# Mutating a nanobody against a thioredoxin domain of DnaJ homolog subfamily C member 10

The starting design was a nanobody (VHH) modelled against a thioredoxin domain of Xenopus laevis DnaJ homolog subfamily C member 10. All structures and binding outcomes here were predictions, with no experimental measurements behind them.

Target sequence: HVITLGPTNFPGKDRDTWLVDFFAPWCPPCRALLPELRIASKRLFGQIKFGTLDCTIHEGLCNMHNIRAYPTTVVFNHSNIHEYAGHNNAEEILEFIEDL

Starting nanobody: EVQLVESGGGLVQPGGSLTLSCAASGFTFSINSMAWYRQAPGKKRELVAGINSYGRTVYMDSVKGRFTISRDNAKNSVYLQMNSLRAEDTAVYYCATMLRVPSSNPRTKTYKILWGQGTLVTVSS

A model of the two together, with the target as the first chain:
């Protein structure tokens, strides 16, 4: 349910809504977030696509999106981009999405 | 008020060169990342090149070594120098950025993608 992203499959389609976790592998909070993303992705299966992007591999994409801290969770919805600034657990992420 | 205006598109022969320009107004250009996208008929819009506020760049693989993105903060402009053009580069090219917009939720930072109107590049013999 959570897709590994790179330049060829990164969200840019106007029709899909994506939640993207920008992360670095050395980052302990990033590793703690992954199970939470799996929980949220099951709850929203068929509604929102979930992906992760490794900023140590895809530095340019992360720089273009002004990612300055890990993890950073962002929802891409058509032409709107919503950066989550709350705690990184499934419950709060689901609430963030519902409030959009 | 807030806008991006592309120019410099046209018809060019394969192997030729073209410079696209994008003039920005109505926002603080120097702190925003800027990007060029393109969309060929019947295809999805794709990122061509990007440049952040510090001057770091990213290019799609098929244009590396042929295209160069640059910015001039004094002129609020971003450019795409396209060299060694190929038929597959034929597309409408769009300038884009992310603009911070108001959000009622204090836990959310909301951005809108601002697109220009596009400029057509045709590469044909």
């Amino acid at each position: 349910h959570v897709i590994t992203l790179g330049p060829t499959n990164f969200p840019g389609k106007d029709r899909d809504t994506w939640l993207v976790d920008f992360f670095a592998p050395w980052c302990p909070p990033c590793r703690a977030l992954l199970p939470e993303l799996r929980i949220a992705s099951k709850r929203l299966f068929g509604q929102i696509k979930f992906g992760t992007l490794d900023c140590t591999i895809h530095e340019g994409l992360c720089n273009m999106h002004n990612i300055r801290a890990y993890p950073t969770t962002v929802v891409f919805n058509h032409s709107n981009i919503h950066e989550y600034a709350g705690h990184n657990n499934a419950e709060e992420i689901l609430e963030f999405i519902e409030d959009l | 008020e807030v806008q991006l205006v592309e120019s410099g598109g046209g018809l060019v022969q394969p192997g030729g060169s073209l410079t696209l320009s994008c003039a920005a107004s109505g926002f603080t250009f120097s702190i925003n990342s800027m990007a060029w996208y393109r969309q060929a008929p019947g295809k999805k819009r794709e990122l061509v090149a990007g440049i952040n506020s510090y001057g770091r760049t990213v290019y799609m693989d098929s244009v590396k070594g042929r295209f160069t993105i640059s910015r001039d903060n004094a002129k609020n402009s971003v450019y795409l120098q396209m060299n060694s053009l190929r038929a597959e580069d034929t597309a409408v090219y769009y300038c884009a950025t992310m603009l911070r917009v108001p959000s009622s939720n204090p836990r959310t930072k909301t951005y809108k993608i601002l697109w220009g109107q596009g400029t057509l590049v045709t590469v044909s013999s």

Residues are numbered sequentially along each chain, not by an antibody scheme. The nanobody's CDR3 loop lay alongside a target strand, where Arg107, Lys109, Tyr111 and Ile113 made backbone hydrogen bonds with target Ala85, Glu83, Ile81 and Ser79, respectively. Ser33 in CDR1 and Val58 in CDR2 rested against a target helix at Met64.

Each candidate was made from the best design so far, called the parent, and compared with it. All mutations were in the nanobody.

## 1. p.Gly50Met

The CDR2 mutation p.Gly50Met was predicted to diminish binding. Glycine had only grazed target Met64, and with methionine the complex could not be modelled confidently. There may have been too little room for a long side chain beside the helix. The parent was retained.

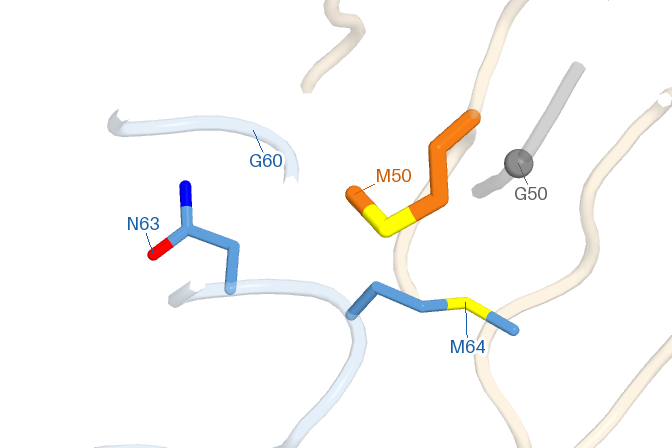
The p.Gly50Met site is shown with target Gly60, Asn63 and Met64, with the old residue in gray, the new in orange and the target's in blue. Here and below, any dashes link polar atoms that lie close in one sampled model; a bond that most other predictions lack is treated as absent in the text.

## 2. p.Thr108Val

In CDR3, p.Thr108Val was predicted to boost binding. Both residues packed against target His82 and Phe96. Valine kept threonine's branched shape but replaced its hydroxyl with a methyl group, which probably suited these aromatic neighbours better. This candidate became the parent.

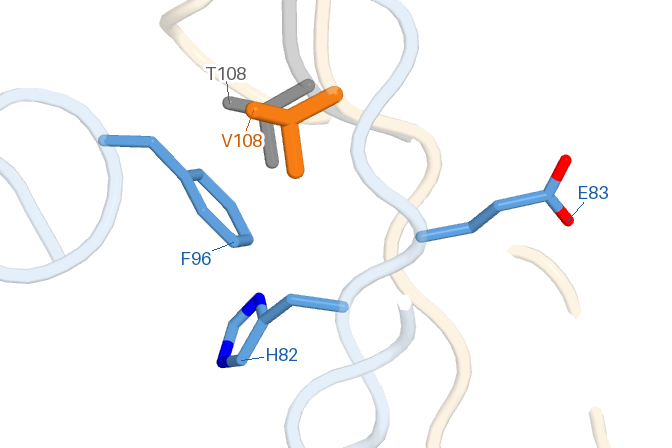
The p.Thr108Val site is shown with target His82, Glu83 and Phe96.

## 3. p.Tyr111Phe

Predicted binding was essentially unchanged by p.Tyr111Phe. Phenylalanine preserved the backbone bond and packing with target Ile81, suggesting that the tyrosine hydroxyl contributed little. Nanobody Ser33 lost its packing against target Met64. The mutation was not kept.

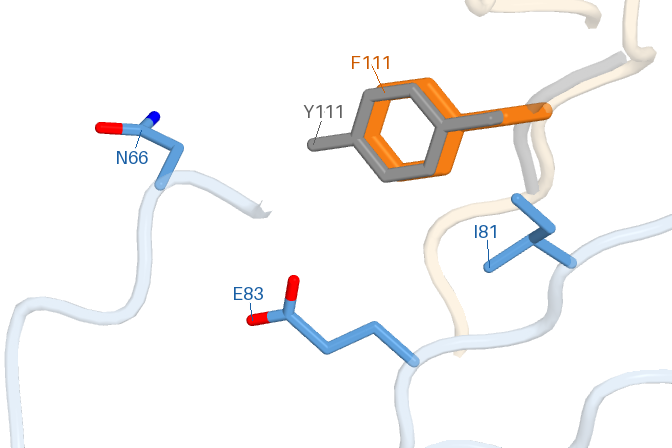
The p.Tyr111Phe site is shown with target Asn66, Ile81 and Glu83.

## 4. p.Arg107Pro

The CDR3 mutation p.Arg107Pro was predicted to diminish binding sharply. Arginine had made a backbone bond to target Ala85 and a salt bridge to target Glu92, whereas the mutant could not be placed reliably. Proline, with its constrained backbone and missing amide hydrogen, may have disrupted the strand pairing. The parent stood.

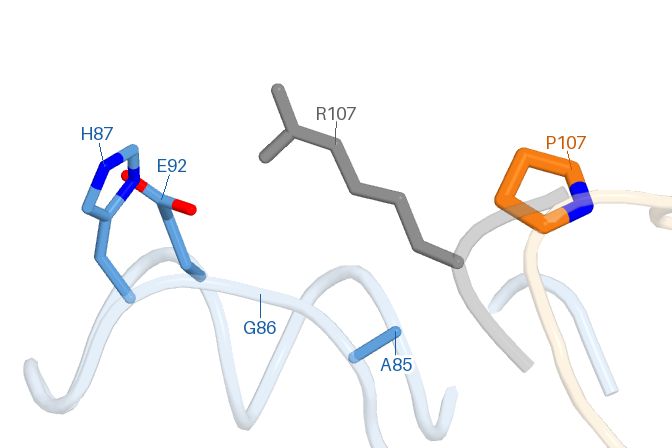
The p.Arg107Pro site is shown with target Ala85, Gly86, His87 and Glu92.

## 5. p.Thr110Ser

Further along CDR3, p.Thr110Ser was predicted to boost binding. Serine kept the hydrogen bond to target His82 but gave up threonine's packing against it. The contacts alone did not explain the gain, although a smaller residue may have formed that bond more comfortably. The mutation was carried forward.

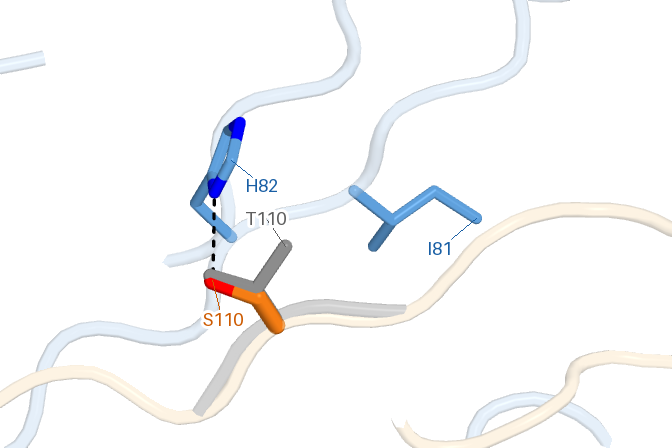
The p.Thr110Ser site is shown with target Ile81 and His82.

## 6. p.Ser33Leu

In CDR1, p.Ser33Leu was predicted to diminish binding. In this parent, serine only brushed target Asn63, Met64 and Asn66. Leucine packed against Met64, but its hydrophobic bulk may have been a poor match for the polar groups nearby. It was discarded.

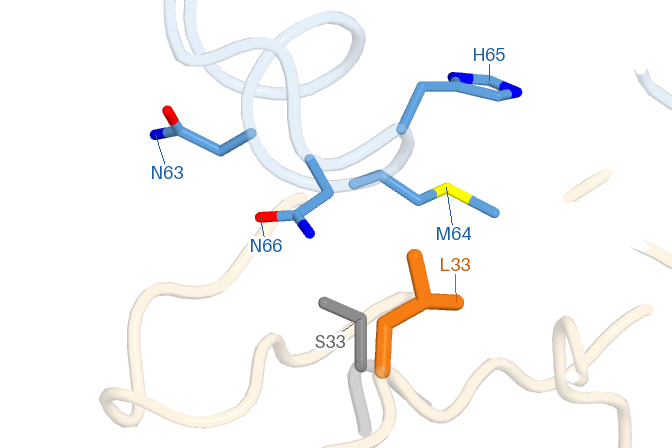
The p.Ser33Leu site is shown with target Asn63, Met64, His65 and Asn66.

## 7. p.Tyr54Glu, p.Val58Tyr and p.Ile113Gln

Together, p.Tyr54Glu, p.Val58Tyr and p.Ile113Gln were predicted to boost binding. In CDR2, Glu54 remained at the fringe of target Arg68, while Tyr58 packed against target Gly60 and Leu61 instead of Gly60 and Met64. In CDR3, Gln113 kept the backbone bond and packing with target Ser79 but lost the packing with Ile81. Nanobody Met98 also stopped packing against target His65.

The new aromatic ring may have covered the helix better, but no single mutation could be credited. All three passed into the new parent.

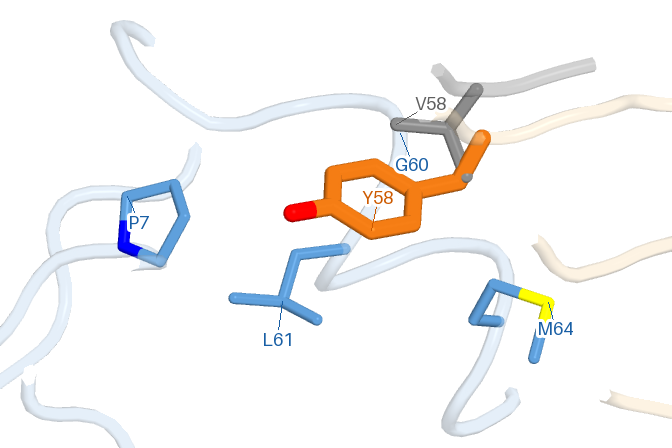
The p.Val58Tyr site is shown with target Pro7, Gly60, Leu61 and Met64.

## 8. p.Asn52Ser, p.Arg107Ser and p.Ser110Asp

Combining p.Asn52Ser, p.Arg107Ser and p.Ser110Asp was predicted to diminish binding. Position 52 in CDR2 stayed peripheral, Ser107 lost the backbone bond to target Ala85, and Asp110 kept the hydrogen bond to target His82. Nanobody Leu47 replaced Tyr58 against target Leu61, and Met98 regained target His65. Looser strand pairing or the added negative charge could have been responsible. None of the mutations was kept.

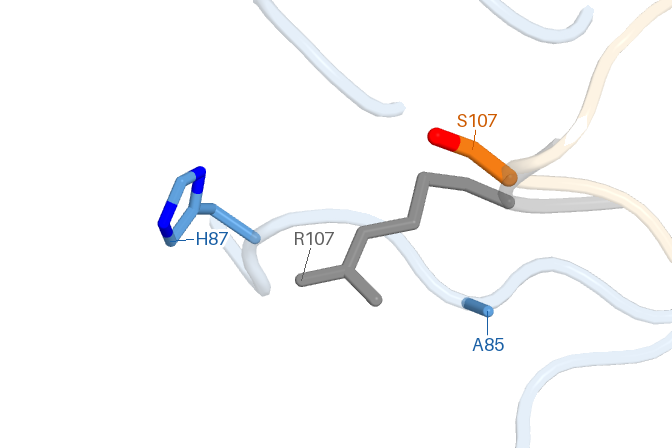
The p.Arg107Ser site is shown with target Ala85 and His87.

## 9. p.Ser33Leu, p.Tyr58Asn and p.Lys112Gln

The set p.Ser33Leu, p.Tyr58Asn and p.Lys112Gln was predicted to diminish binding. Leu33 again packed against target Met64. Asn58 left target Gly60 and Leu61 to hydrogen-bond with Asn63, and Gln112 in CDR3 largely lost contact with target Ser79. Nanobody Leu47 and Met98 gained packing on the helix, while Trp115 lost target Lys13. Because Leu33 had been unfavorable alone, the effects of the other two mutations remained uncertain. The parent was retained.

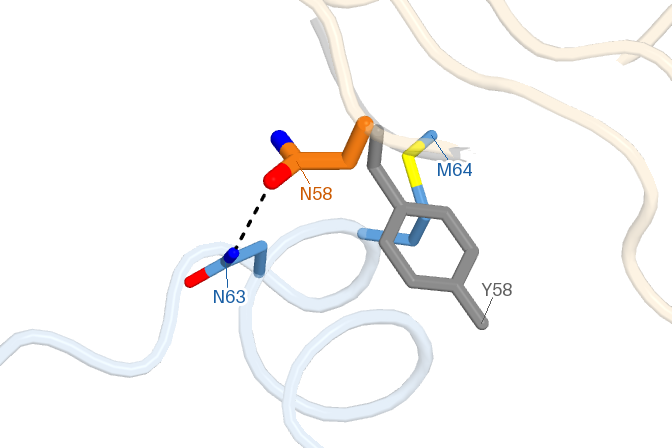
The p.Tyr58Asn site is shown with target Asn63 and Met64, with the old binder superimposed on the new pose.

## 10. p.Gly50Trp

Introducing p.Gly50Trp was predicted to diminish binding. Tryptophan packed against target Asn63 and Met64, and nanobody Leu47 also reached Met64. However, Tyr58 lost target Leu61 and Trp115 lost target Lys13. As with methionine, bulk here may have disturbed how the nanobody sat, so glycine stayed.

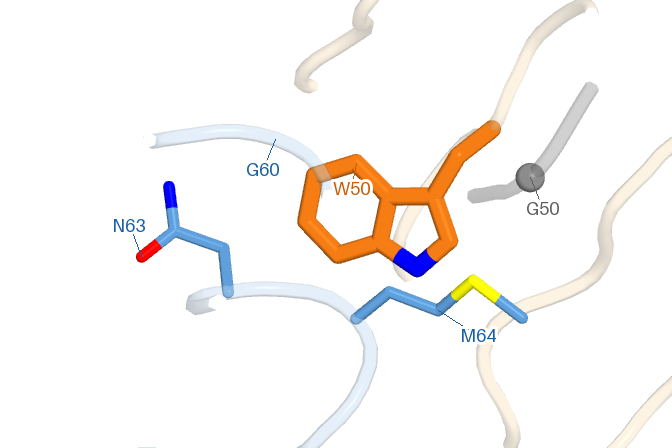
The p.Gly50Trp site is shown with target Gly60, Asn63 and Met64.

## 11. p.Gly50His, p.Ile51Val and p.Val108Thr

Jointly, p.Gly50His, p.Ile51Val and p.Val108Thr were predicted to diminish binding. His50 packed against target Asn63 and Met64, Val51 made no lasting contact, and Thr108 still met target His82 and Phe96. Nanobody Tyr58 lost target Leu61, while Met98 gained target His65. Both filling position 50 and reversing the favorable mutation at 108 were plausible causes. The candidate was dropped.

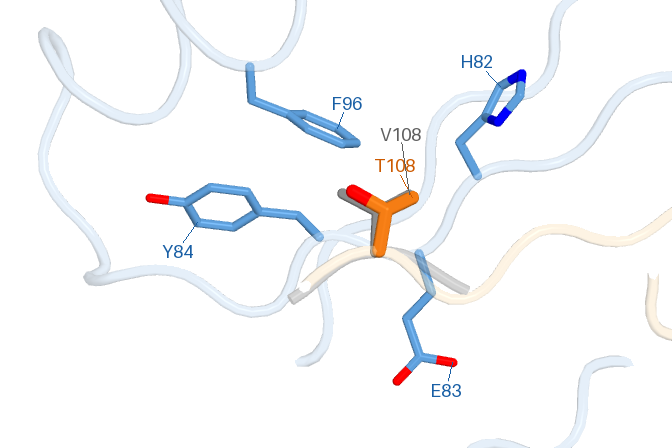
The p.Val108Thr site is shown with target His82, Glu83, Tyr84 and Phe96.

## 12. p.Glu54Gly

The mutation p.Glu54Gly left predicted binding about the same. Glutamate had merely skimmed target Arg68, and glycine made no stable contact, suggesting that the opposite charges mattered little. Nanobody Leu47 gained target Met64, while Tyr58 and Trp115 lost target Leu61 and Lys13, respectively. Those two losses alone therefore seemed insufficient to explain candidate 10. The parent kept Glu54.

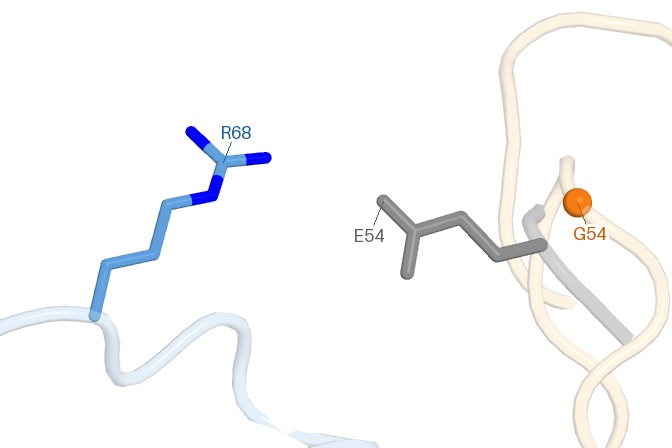
The p.Glu54Gly site is shown with target Arg68.

## 13. p.Tyr58Phe, p.Tyr111Val and p.Lys112Asp

The combination of p.Tyr58Phe, p.Tyr111Val and p.Lys112Asp was predicted to diminish binding greatly. In the parent, Tyr58 had packed against target Gly60 and Leu61, Tyr111 against target Ile81, and Lys112 against target Ser79. The candidate gave no trustworthy model of the complex, so its contacts were unknown. Losing the ring at 111 or reversing the charge at 112 might have unsettled CDR3. It was set aside.

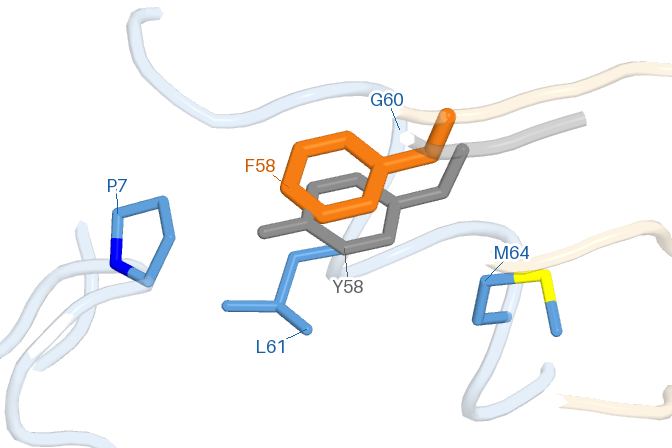
The p.Tyr58Phe site is shown with target Pro7, Gly60, Leu61 and Met64.

## 14. p.Lys109Arg

The conservative CDR3 mutation p.Lys109Arg was predicted to have little effect on binding. Arginine kept the backbone bond to target Glu83 without lysine's packing, suggesting that the backbone mattered more than that packing. Lysine was retained.

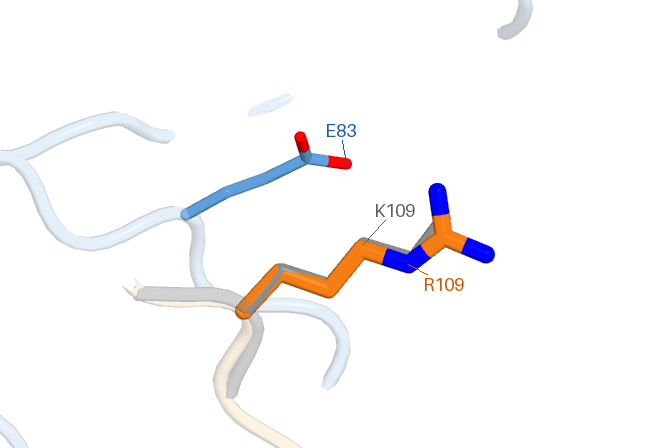
The p.Lys109Arg site is shown with target Glu83.

## 15. p.Gln113Thr

With p.Gln113Thr, predicted binding held roughly steady. Threonine preserved the backbone bond and packing with target Ser79. Elsewhere in the nanobody, Met98 gained target His65 and Arg107 hydrogen-bonded to target His87, while Tyr58 lost target Leu61 and Lys112 lost target Ser79. Either polar side chain apparently supported the pairing, and the parent was unchanged.

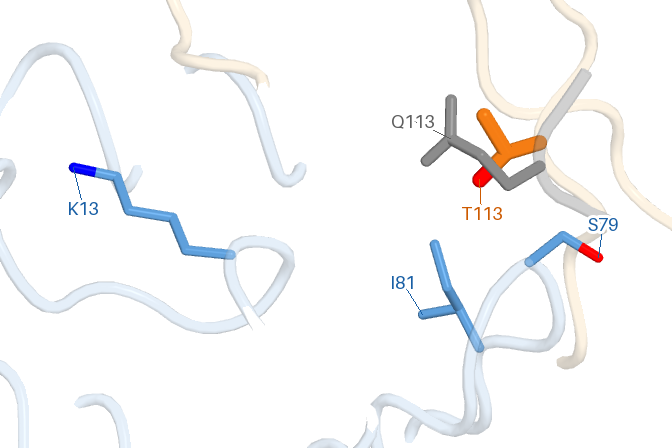
The p.Gln113Thr site is shown with target Lys13, Ser79 and Ile81.

## 16. p.Met34Thr, p.Val108His and p.Tyr111Met

Made together, p.Met34Thr, p.Val108His and p.Tyr111Met were predicted to diminish binding. Position 34 in CDR1 lost its faint contact with target Met64. His108 left target His82, packed against Tyr84, Ala85 and Phe96, and hydrogen-bonded to the Ala85 backbone. Met111 kept the interactions with target Ile81. Nanobody Leu47 and Asn52 gained contacts with the helix, while Lys112 lost target Ser79.

A polar residue at 108 or the missing ring at 111 may have outweighed the new contacts, though neither mutation was tested alone. The parent stood.

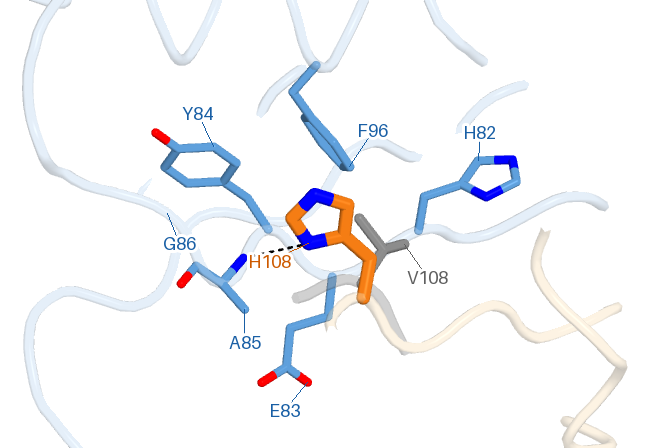
The p.Val108His site is shown with target His82, Glu83, Tyr84, Ala85, Gly86 and Phe96.

## The resulting design and the target's preferences

Candidate 7 was the best overall. Its accumulated mutations, p.Tyr54Glu, p.Val58Tyr, p.Thr108Val, p.Thr110Ser and p.Ile113Gln, were predicted to boost binding greatly over the start, and its interface was modelled with moderate confidence.

Final nanobody: EVQLVESGGGLVQPGGSLTLSCAASGFTFSINSMAWYRQAPGKKRELVAGINSEGRTYYMDSVKGRFTISRDNAKNSVYLQMNSLRAEDTAVYYCATMLRVPSSNPRVKSYKQLWGQGTLVTVSS

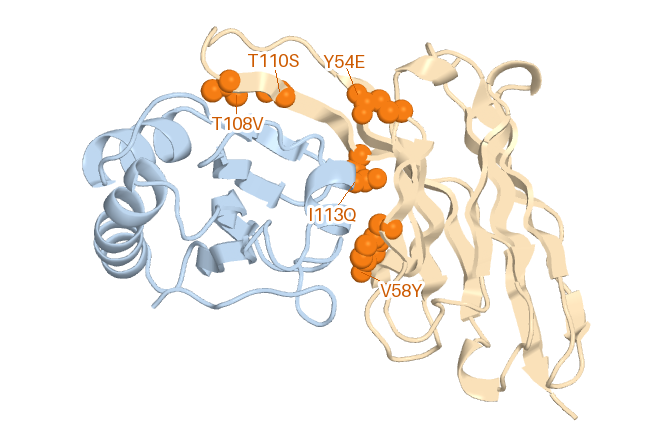
The final complex is shown with the target in pale blue, the nanobody in pale orange and the side chains that differ from the start as orange spheres.

The predictions favored a CDR3 whose backbone, at positions 107, 109, 111 and 113, paired with the target from Ser79 to Ala85. Between those anchors, they favored a compact hydrophobic valine at 108 against target His82 and Phe96, and a small, hydrogen-bonding serine at 110. Either tyrosine or phenylalanine served at 111, lysine or arginine at 109, and glutamine or threonine at 113.

Around this core, nanobody Met98 packed against target Ile81, and Tyr58 covered target Gly60 and Leu61, although that tyrosine's benefit was never isolated. In the framework, Lys44 formed a salt bridge with target Asp14, while Arg45 and Trp115 rested against target Lys13.

The predictions disfavored proline at 107, bulky residues at 50 and leucine at 33. At the last two positions, small residues fared better even when larger ones added packing against the helix.